Interviewer: How does a small protein grip a surface where greasy side chains lie among charged and polar ones? That is the problem at this site on the bacterial ribonuclease VapC, and the starting point is a 76-residue helical minibinder.

The target is MIVVDTNILAHTWLPSEEKPRILELLQIDHEWVAPILWRSEMRSVLAKFLRKGLLTEAQANEIASTAEDHMTGREFQVPTRMVLSLLSSSRLSSYDCEFVALARMQDVPLVTFERRIPKEFPDQAWHIDDFLKRGRRA

The starting binder is MRMLINLFRKLLELGKKAPDLISDEFLSFAREFLEVFIEVMRKEMSEEDREEFEEEIEELEEELEEMEEEYRRRRR

Predicted structure:
Amino acid sequence: MIVVDTNILAHTWLPSEEKPRILELLQIDHEWVAPILWRSEMRSVLAKFLRKGLLTEAQANEIASTAEDHMTGREFQVPTRMVLSLLSSSRLSSYDCEFVALARMQDVPLVTFERRIPKEFPDQAWHIDDFLKRGRRA
Amino acid sequence: MRMLINLFRKLLELGKKAPDLISDEFLSFAREFLEVFIEVMRKEMSEEDREEFEEEIEELEEELEEMEEEYRRRRR
């Protein structure tokens, strides 16, 4: 079981050149969890696709609905106190700290496309390329 | 395993509900996803446990094949 960031979910359900990395991640660990915040971040990603004319509203709704159905039962709220503690000890956004907080609560890795998160929390977070290398060696 | 087959099922449902999203990339991802599922199943499950999923996998593979055929027909 791993915590995934919103970009992993976006690359899974939206057109993306990162599909080979997503497939490899699914092969290593397909039990994904996330903070409920991921829904709001996904909507922001979808808004960019809509404004660029890359998706219709109907397509964006189907993608959002499908991604949310995938994550149903695997979404969590994190305590504000925990998020604020992580904020105090890092330069990450509160949104990034929610993912780190969930990973600590579940005692599992956070896998992310962001290098800044593993840099700030190396004991909890992995850049996806580093996580995939670890999975190959096992 | 139920989680992984449900994910594949939802990918196919997305293609059915939003056919304009079906592309070479979409179908390649779906086909490769099916291969990943089969490989994970072989590694993690006994032959007897695999029987639970075989009928469902066959149905989903047939759905993917129909989607691929329809896509090719539309491009002609």

Designer: Its first two helices lie against a mostly helical face of the target. The structures and binding changes here are all computed predictions, unconfirmed by measurement.

Interviewer: Take E to W at position 32 with E to Q at position 44. In the binder's second helix, E32 rests against target L23 and E44 grazes target H30. What happens to the interaction?

Designer: It is predicted to loosen greatly, so both are dropped. The tryptophan touches target P20 and L23, the glutamine finds no lasting partner, and binder E25 loses its hydrogen bond to the target's S16 backbone. Neither substitution can be blamed individually.

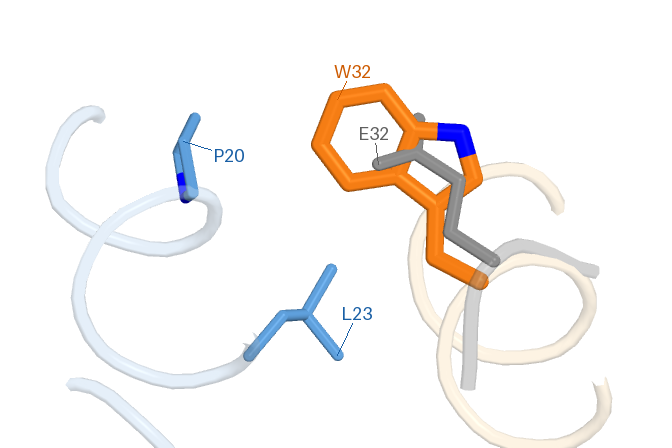
E to W at position 32 beside target P20 and L23, with the old side chain gray, the new one orange and target residues blue. Dashes in these pictures mark polar contacts in a single prediction; the text counts only contacts that most of the models share.

Interviewer: Binder K10, in the first helix, lies against target D69 and H70. Would K to L at position 10 bind any differently?

Designer: Yes, more strongly in the prediction, and it becomes the working design. Leucine keeps both neighbors. The lysine shows no salt bridge to D69, so a compact nonpolar side chain may simply cover this surface better.

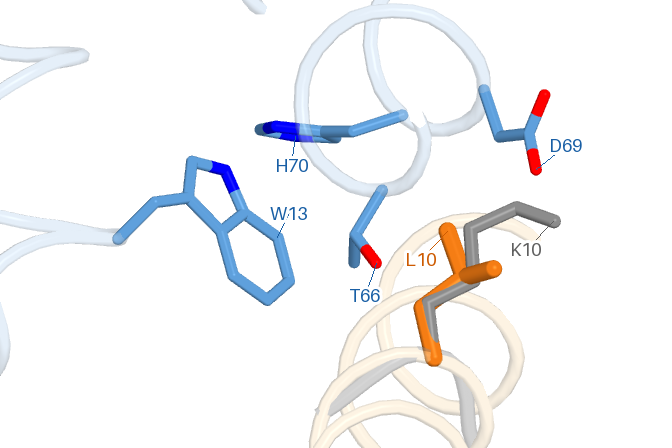
K to L at position 10, with target W13, T66, D69 and H70.

Interviewer: Further along, binder K17 touches target E62. Does K to E at position 17 keep, gain or lose binding?

Designer: It is expected to lose binding, so lysine stays. The glutamate still touches E62, bringing two negative charges together, and repulsion is the likely cost.

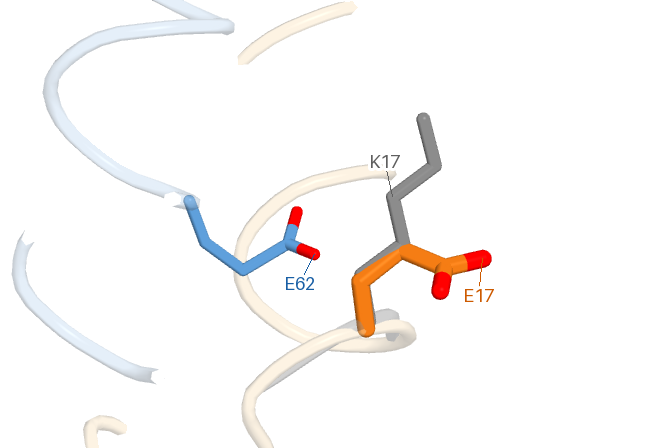
K to E at position 17, with target E62.

Interviewer: Binder L11 sits against target W13. What does L to M at position 11 do?

Designer: Nothing notable; the predicted interaction holds, and leucine stays. Methionine meets the same ring, probably offering a comparable nonpolar surface.

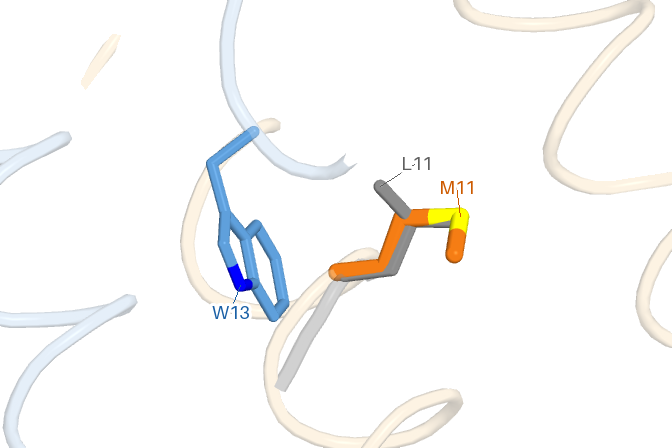
L to M at position 11, with target W13.

Interviewer: Back to binder E32, against target L23. Would E to L at position 32 change binding?

Designer: Yes, it is modelled as weaker and is set aside. Leucine still touches L23, so the contacts don't explain the loss. A greasy neighbor does not always call for a greasy partner.

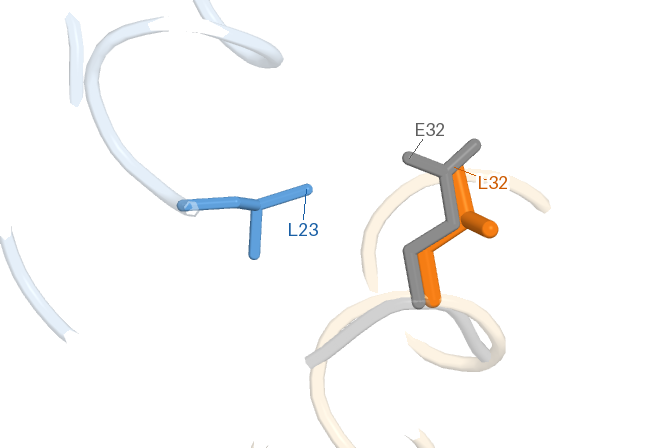
E to L at position 32, with target L23.

Interviewer: And E to D at position 32, replacing that same glutamate: keep, gain or lose?

Designer: It is predicted to keep binding, and glutamate stays. Aspartate also reaches target L23. Taken with the leucine and tryptophan variants, this suggests that charge or polarity matters more here than length.

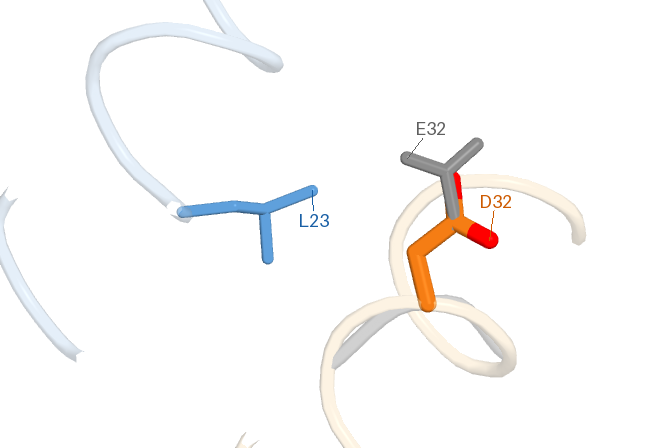
E to D at position 32, with target L23.

Interviewer: Binder L14 contacts target E62 and I63, while binder V36 contacts target L23 and Q27. What do L to V at position 14 and V to I at position 36 do together?

Designer: They loosen the predicted interaction severely and are discarded. The binder's placement becomes too uncertain to describe new contacts. Valine's shorter reach might matter, but the two effects cannot be separated.

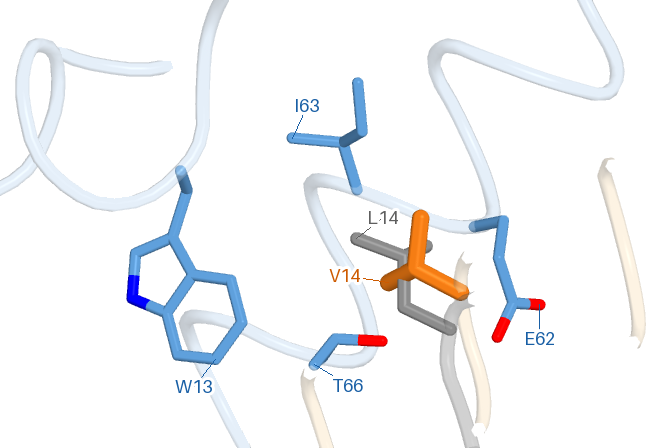
L to V at position 14, with target W13, E62, I63 and T66.

Interviewer: Early in the first helix, binder L4 leans on target H30. Would L to R at position 4 bind differently?

Designer: Yes, more weakly by prediction, so leucine remains. Arginine touches H30 and hydrogen bonds to it, but binder V40 loses target Q27. The new bond apparently cannot repay the loss of leucine's nonpolar fit.

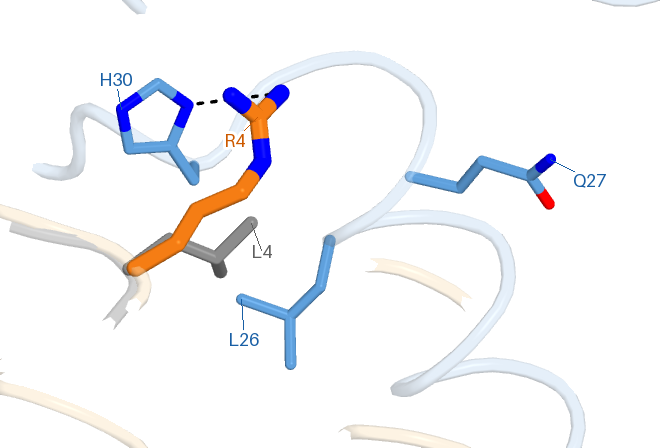
L to R at position 4, with target L26, Q27 and H30.

Interviewer: Next, A to L at position 18 with F to Y at position 29. Binder A18, in the connecting loop, touches target E62, and F29, in the second helix, touches target K19 and L23. Keep, gain or lose?

Designer: A gain is expected, and both enter the working design. Leucine adds target Q59, while tyrosine keeps the old contacts and hydrogen bonds to the target's T12 backbone. Binder L14 also picks up target W13 and T66, although a few contacts elsewhere lapse. Either substitution could be responsible.

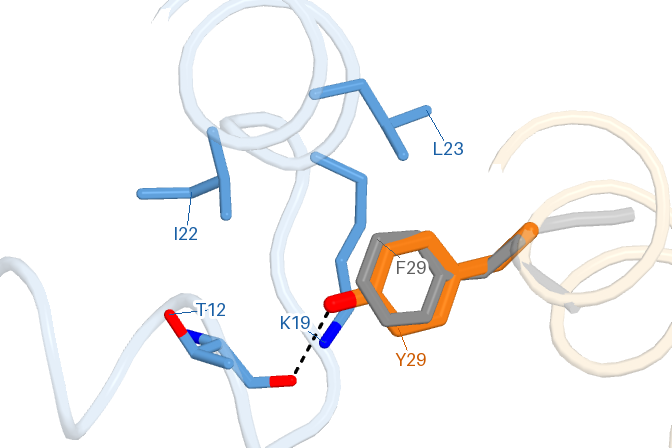
F to Y at position 29, with target T12, K19, I22 and L23.

Interviewer: Binder L14 now nestles among target W13, E62, I63 and T66. What does L to Q at position 14 do?

Designer: It loosens the modelled interaction sharply, so leucine stays. Glutamine only brushes W13, I63 and T66. A polar amide probably cannot replace leucine in this largely nonpolar hollow.

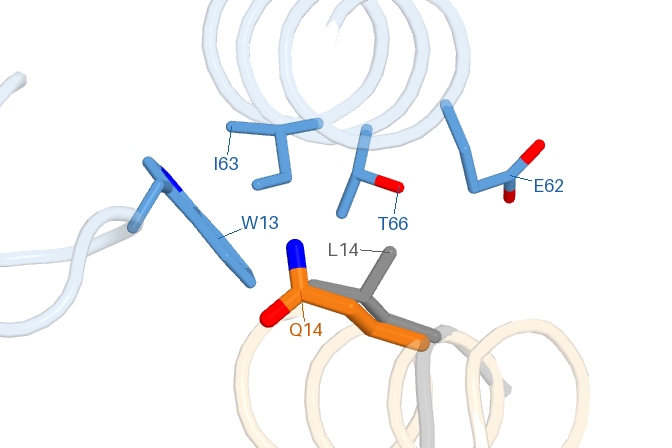
L to Q at position 14, with target W13, E62, I63 and T66.

Interviewer: Binder M3 spreads across target E31, W32, H70 and R74. Would M to N at position 3 bind differently?

Designer: Essentially no differently, the prediction says, and methionine is kept. Asparagine trades those contacts for a hydrogen bond to R74, which may roughly compensate.

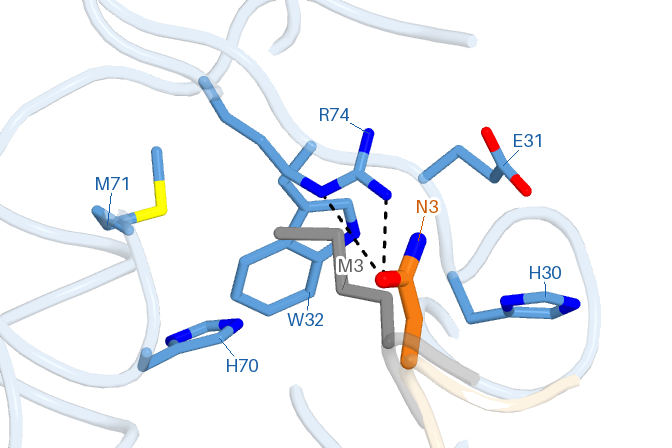
M to N at position 3, with target H30, E31, W32, H70, M71 and R74.

Interviewer: Replace that methionine by M to E at position 3, and add L to Y at position 11, where leucine meets target W13. Keep, gain or lose?

Designer: The pair is expected to lose binding and is dropped. Glutamate forms a salt bridge with target R74 but sits near the like charge of target E31. Tyrosine still touches W13, while binder Y29 loses its hydrogen bond. Repulsion, crowding or both could be at work.

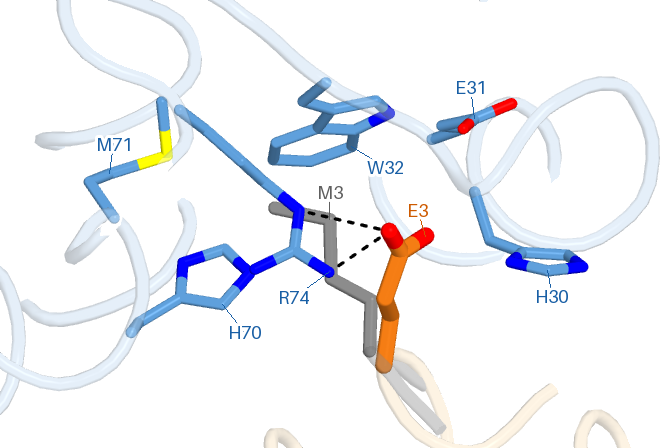
M to E at position 3, with target H30, E31, W32, H70, M71 and R74.

Interviewer: Binder V36 rests on target L23 and Q27. What does V to A at position 36 do?

Designer: The predicted interaction loosens greatly, so valine remains. Alanine reaches only Q27. Binder E32 also loses target L23, and binder E39 loses its hydrogen bond to Q27. Valine's bulk seems to help seat this stretch of helix.

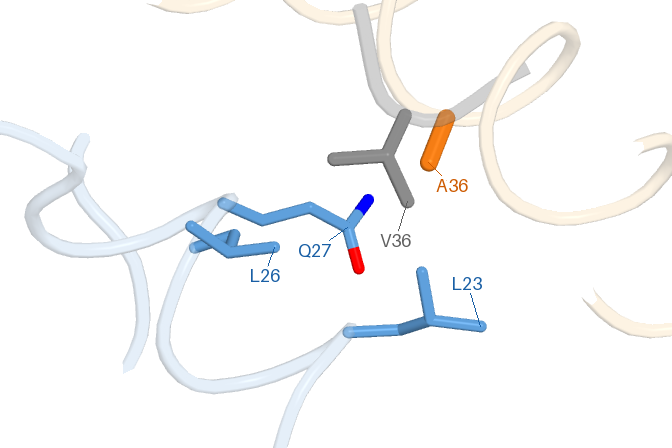
V to A at position 36, with target L23, L26 and Q27.

Interviewer: Binder L4 currently touches target L26 and H30. Would A in its place, L to A at position 4, bind differently?

Designer: Yes, far more weakly in the model, and it is rejected. Alanine keeps H30 but falls short of L26, and binder L14 and V36 each lose a contact. With the arginine result, this suggests a need for both reach and nonpolar character.

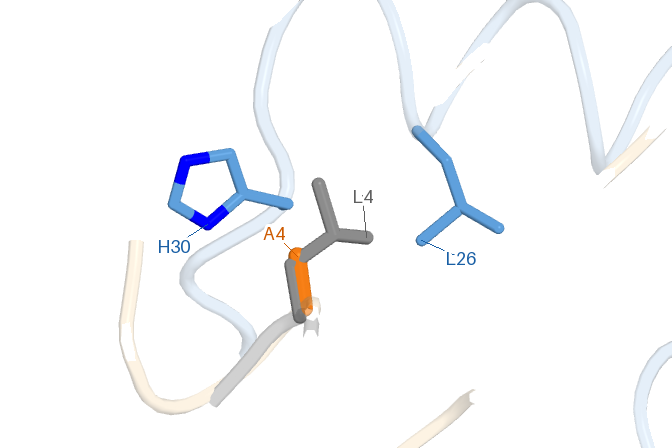
L to A at position 4, with target L26 and H30.

Interviewer: Consider Y to F at position 29 with V to M at position 36. The tyrosine bonds to the target's T12 backbone and touches its K19 and L23; the valine touches its L23 and Q27. Keep, gain or lose?

Designer: Predicted binding is kept, and the working design stands. Phenylalanine gives up the hydrogen bond but adds target I22, and methionine retains valine's partners. The bond may be dispensable, unless methionine is offsetting its loss.

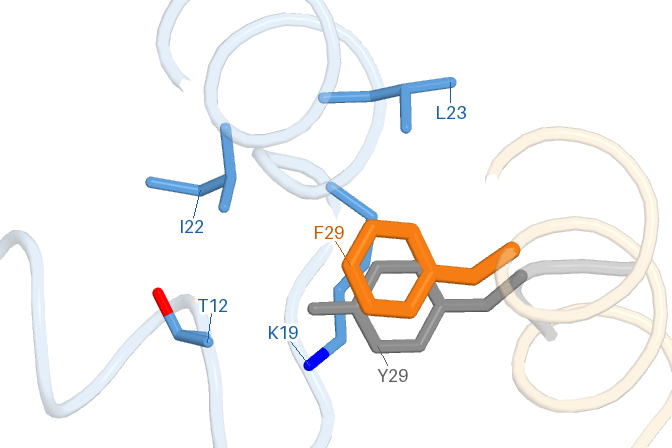
Y to F at position 29, with target T12, K19, I22 and L23.

Interviewer: In the first helix, binder L7 lies among target W13, L26 and H70. What does L to M at position 7 do?

Designer: It tightens the predicted interaction and joins the working design. Methionine has the same partners, and binder L10 and L14 each shed a contact, so the contacts alone don't explain the gain. Its flexible, unbranched chain may settle more comfortably by the rings.

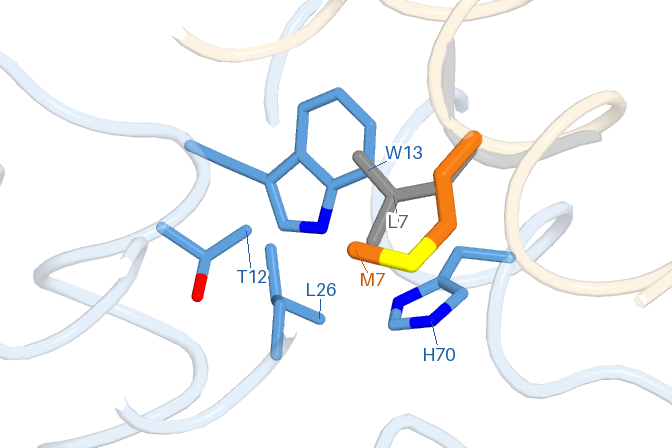
L to M at position 7, with target T12, W13, L26 and H70.

Interviewer: At the binder's tip, M1 just skims target H30. Would M to A at position 1 change binding?

Designer: Essentially not, as computed, so methionine stays. Alanine hydrogen bonds to H30 through its backbone, while binder V40 loses target Q27. The side chain here probably contributes little.

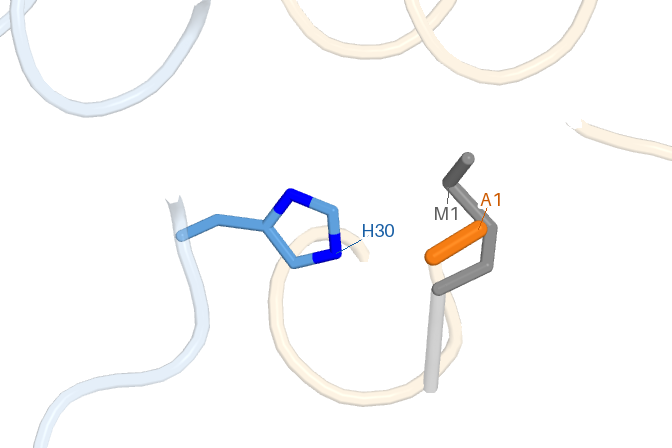
M to A at position 1, with target H30.

Interviewer: Return to binder L11, against target W13. Does L to W at position 11 keep, gain or lose binding?

Designer: It is expected to lose binding, so leucine stays. Tryptophan touches W13 and adds target K19, but binder L21 loses target L55, and binder Y29 again loses its hydrogen bond. That bond also vanishes in the variant with tyrosine here, suggesting that large rings crowd their neighbors.

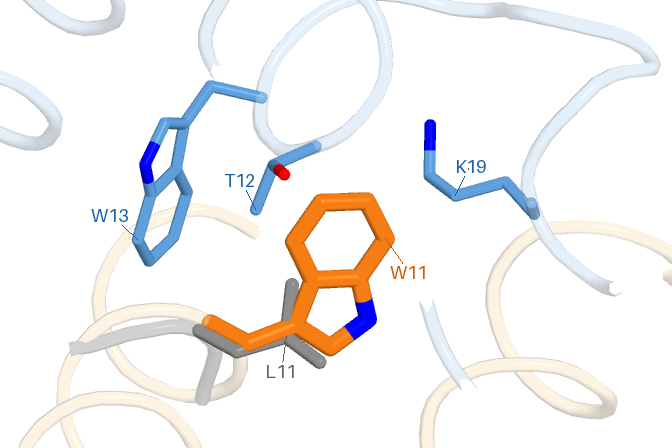
L to W at position 11, with target T12, W13 and K19.

Interviewer: Binder M3 now touches target E31, H70 and R74. What does M to H at position 3 do?

Designer: The predicted interaction holds, and methionine is retained. Histidine touches H70 and R74 and hydrogen bonds to both, but leaves E31. As with asparagine, polar contacts seem to make an even trade.

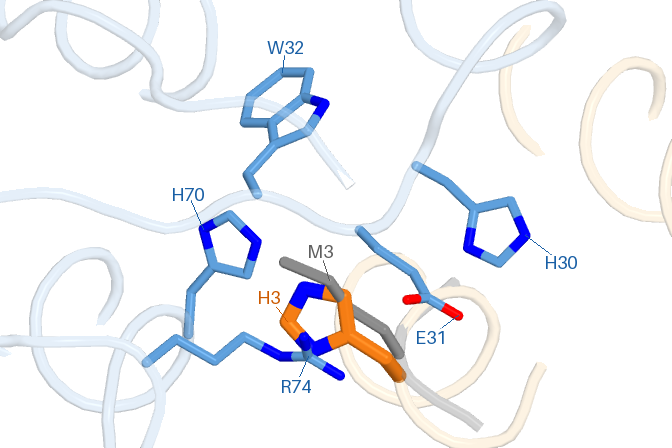
M to H at position 3, with target H30, E31, W32, H70 and R74.

Interviewer: Which design comes out best overall?

Designer: The one with K to L at position 10, A to L at position 18, F to Y at position 29 and L to M at position 7. It is predicted to bind far better than the start, with a confidently modelled interface.

Its sequence is MRMLINMFRLLLELGKKLPDLISDEFLSYAREFLEVFIEVMRKEMSEEDREEFEEEIEELEEELEEMEEEYRRRRR

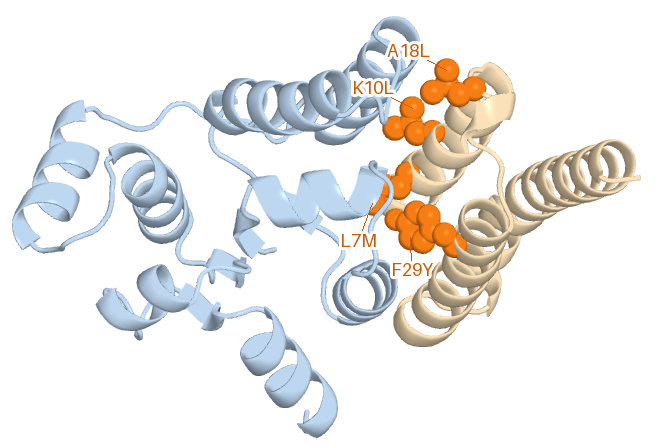
The final complex, with the target pale blue, the binder pale orange and the side chains that differ from the start as orange spheres.

Interviewer: So what does this target want from a binder?

Designer: The predictions favor nonpolar side chains of moderate size along the first helix: leucine at 4 against target L26 and H30, methionine at 7 by target W13, leucine at 10 against target D69 and H70, leucine or methionine at 11, and leucine at 14 against target I63 and T66. Lysine suits 17, forming a salt bridge with target E62 in the final model.

Leucine at 18 and tyrosine at 29 are favored as a pair. On the second helix, binder F33 and V36 cover target L23 and L26, and position 32 prefers an acid. Positions 1 and 3 are forgiving, with 3 accepting neutral polar residues.

The predictions argue against shrinking 4 or 36 to alanine, putting arginine at 4 or glutamine at 14, placing an acid at 17, making 32 greasy, or fitting a large ring at 11. An extra hydrogen bond alone is no promise of better predicted binding.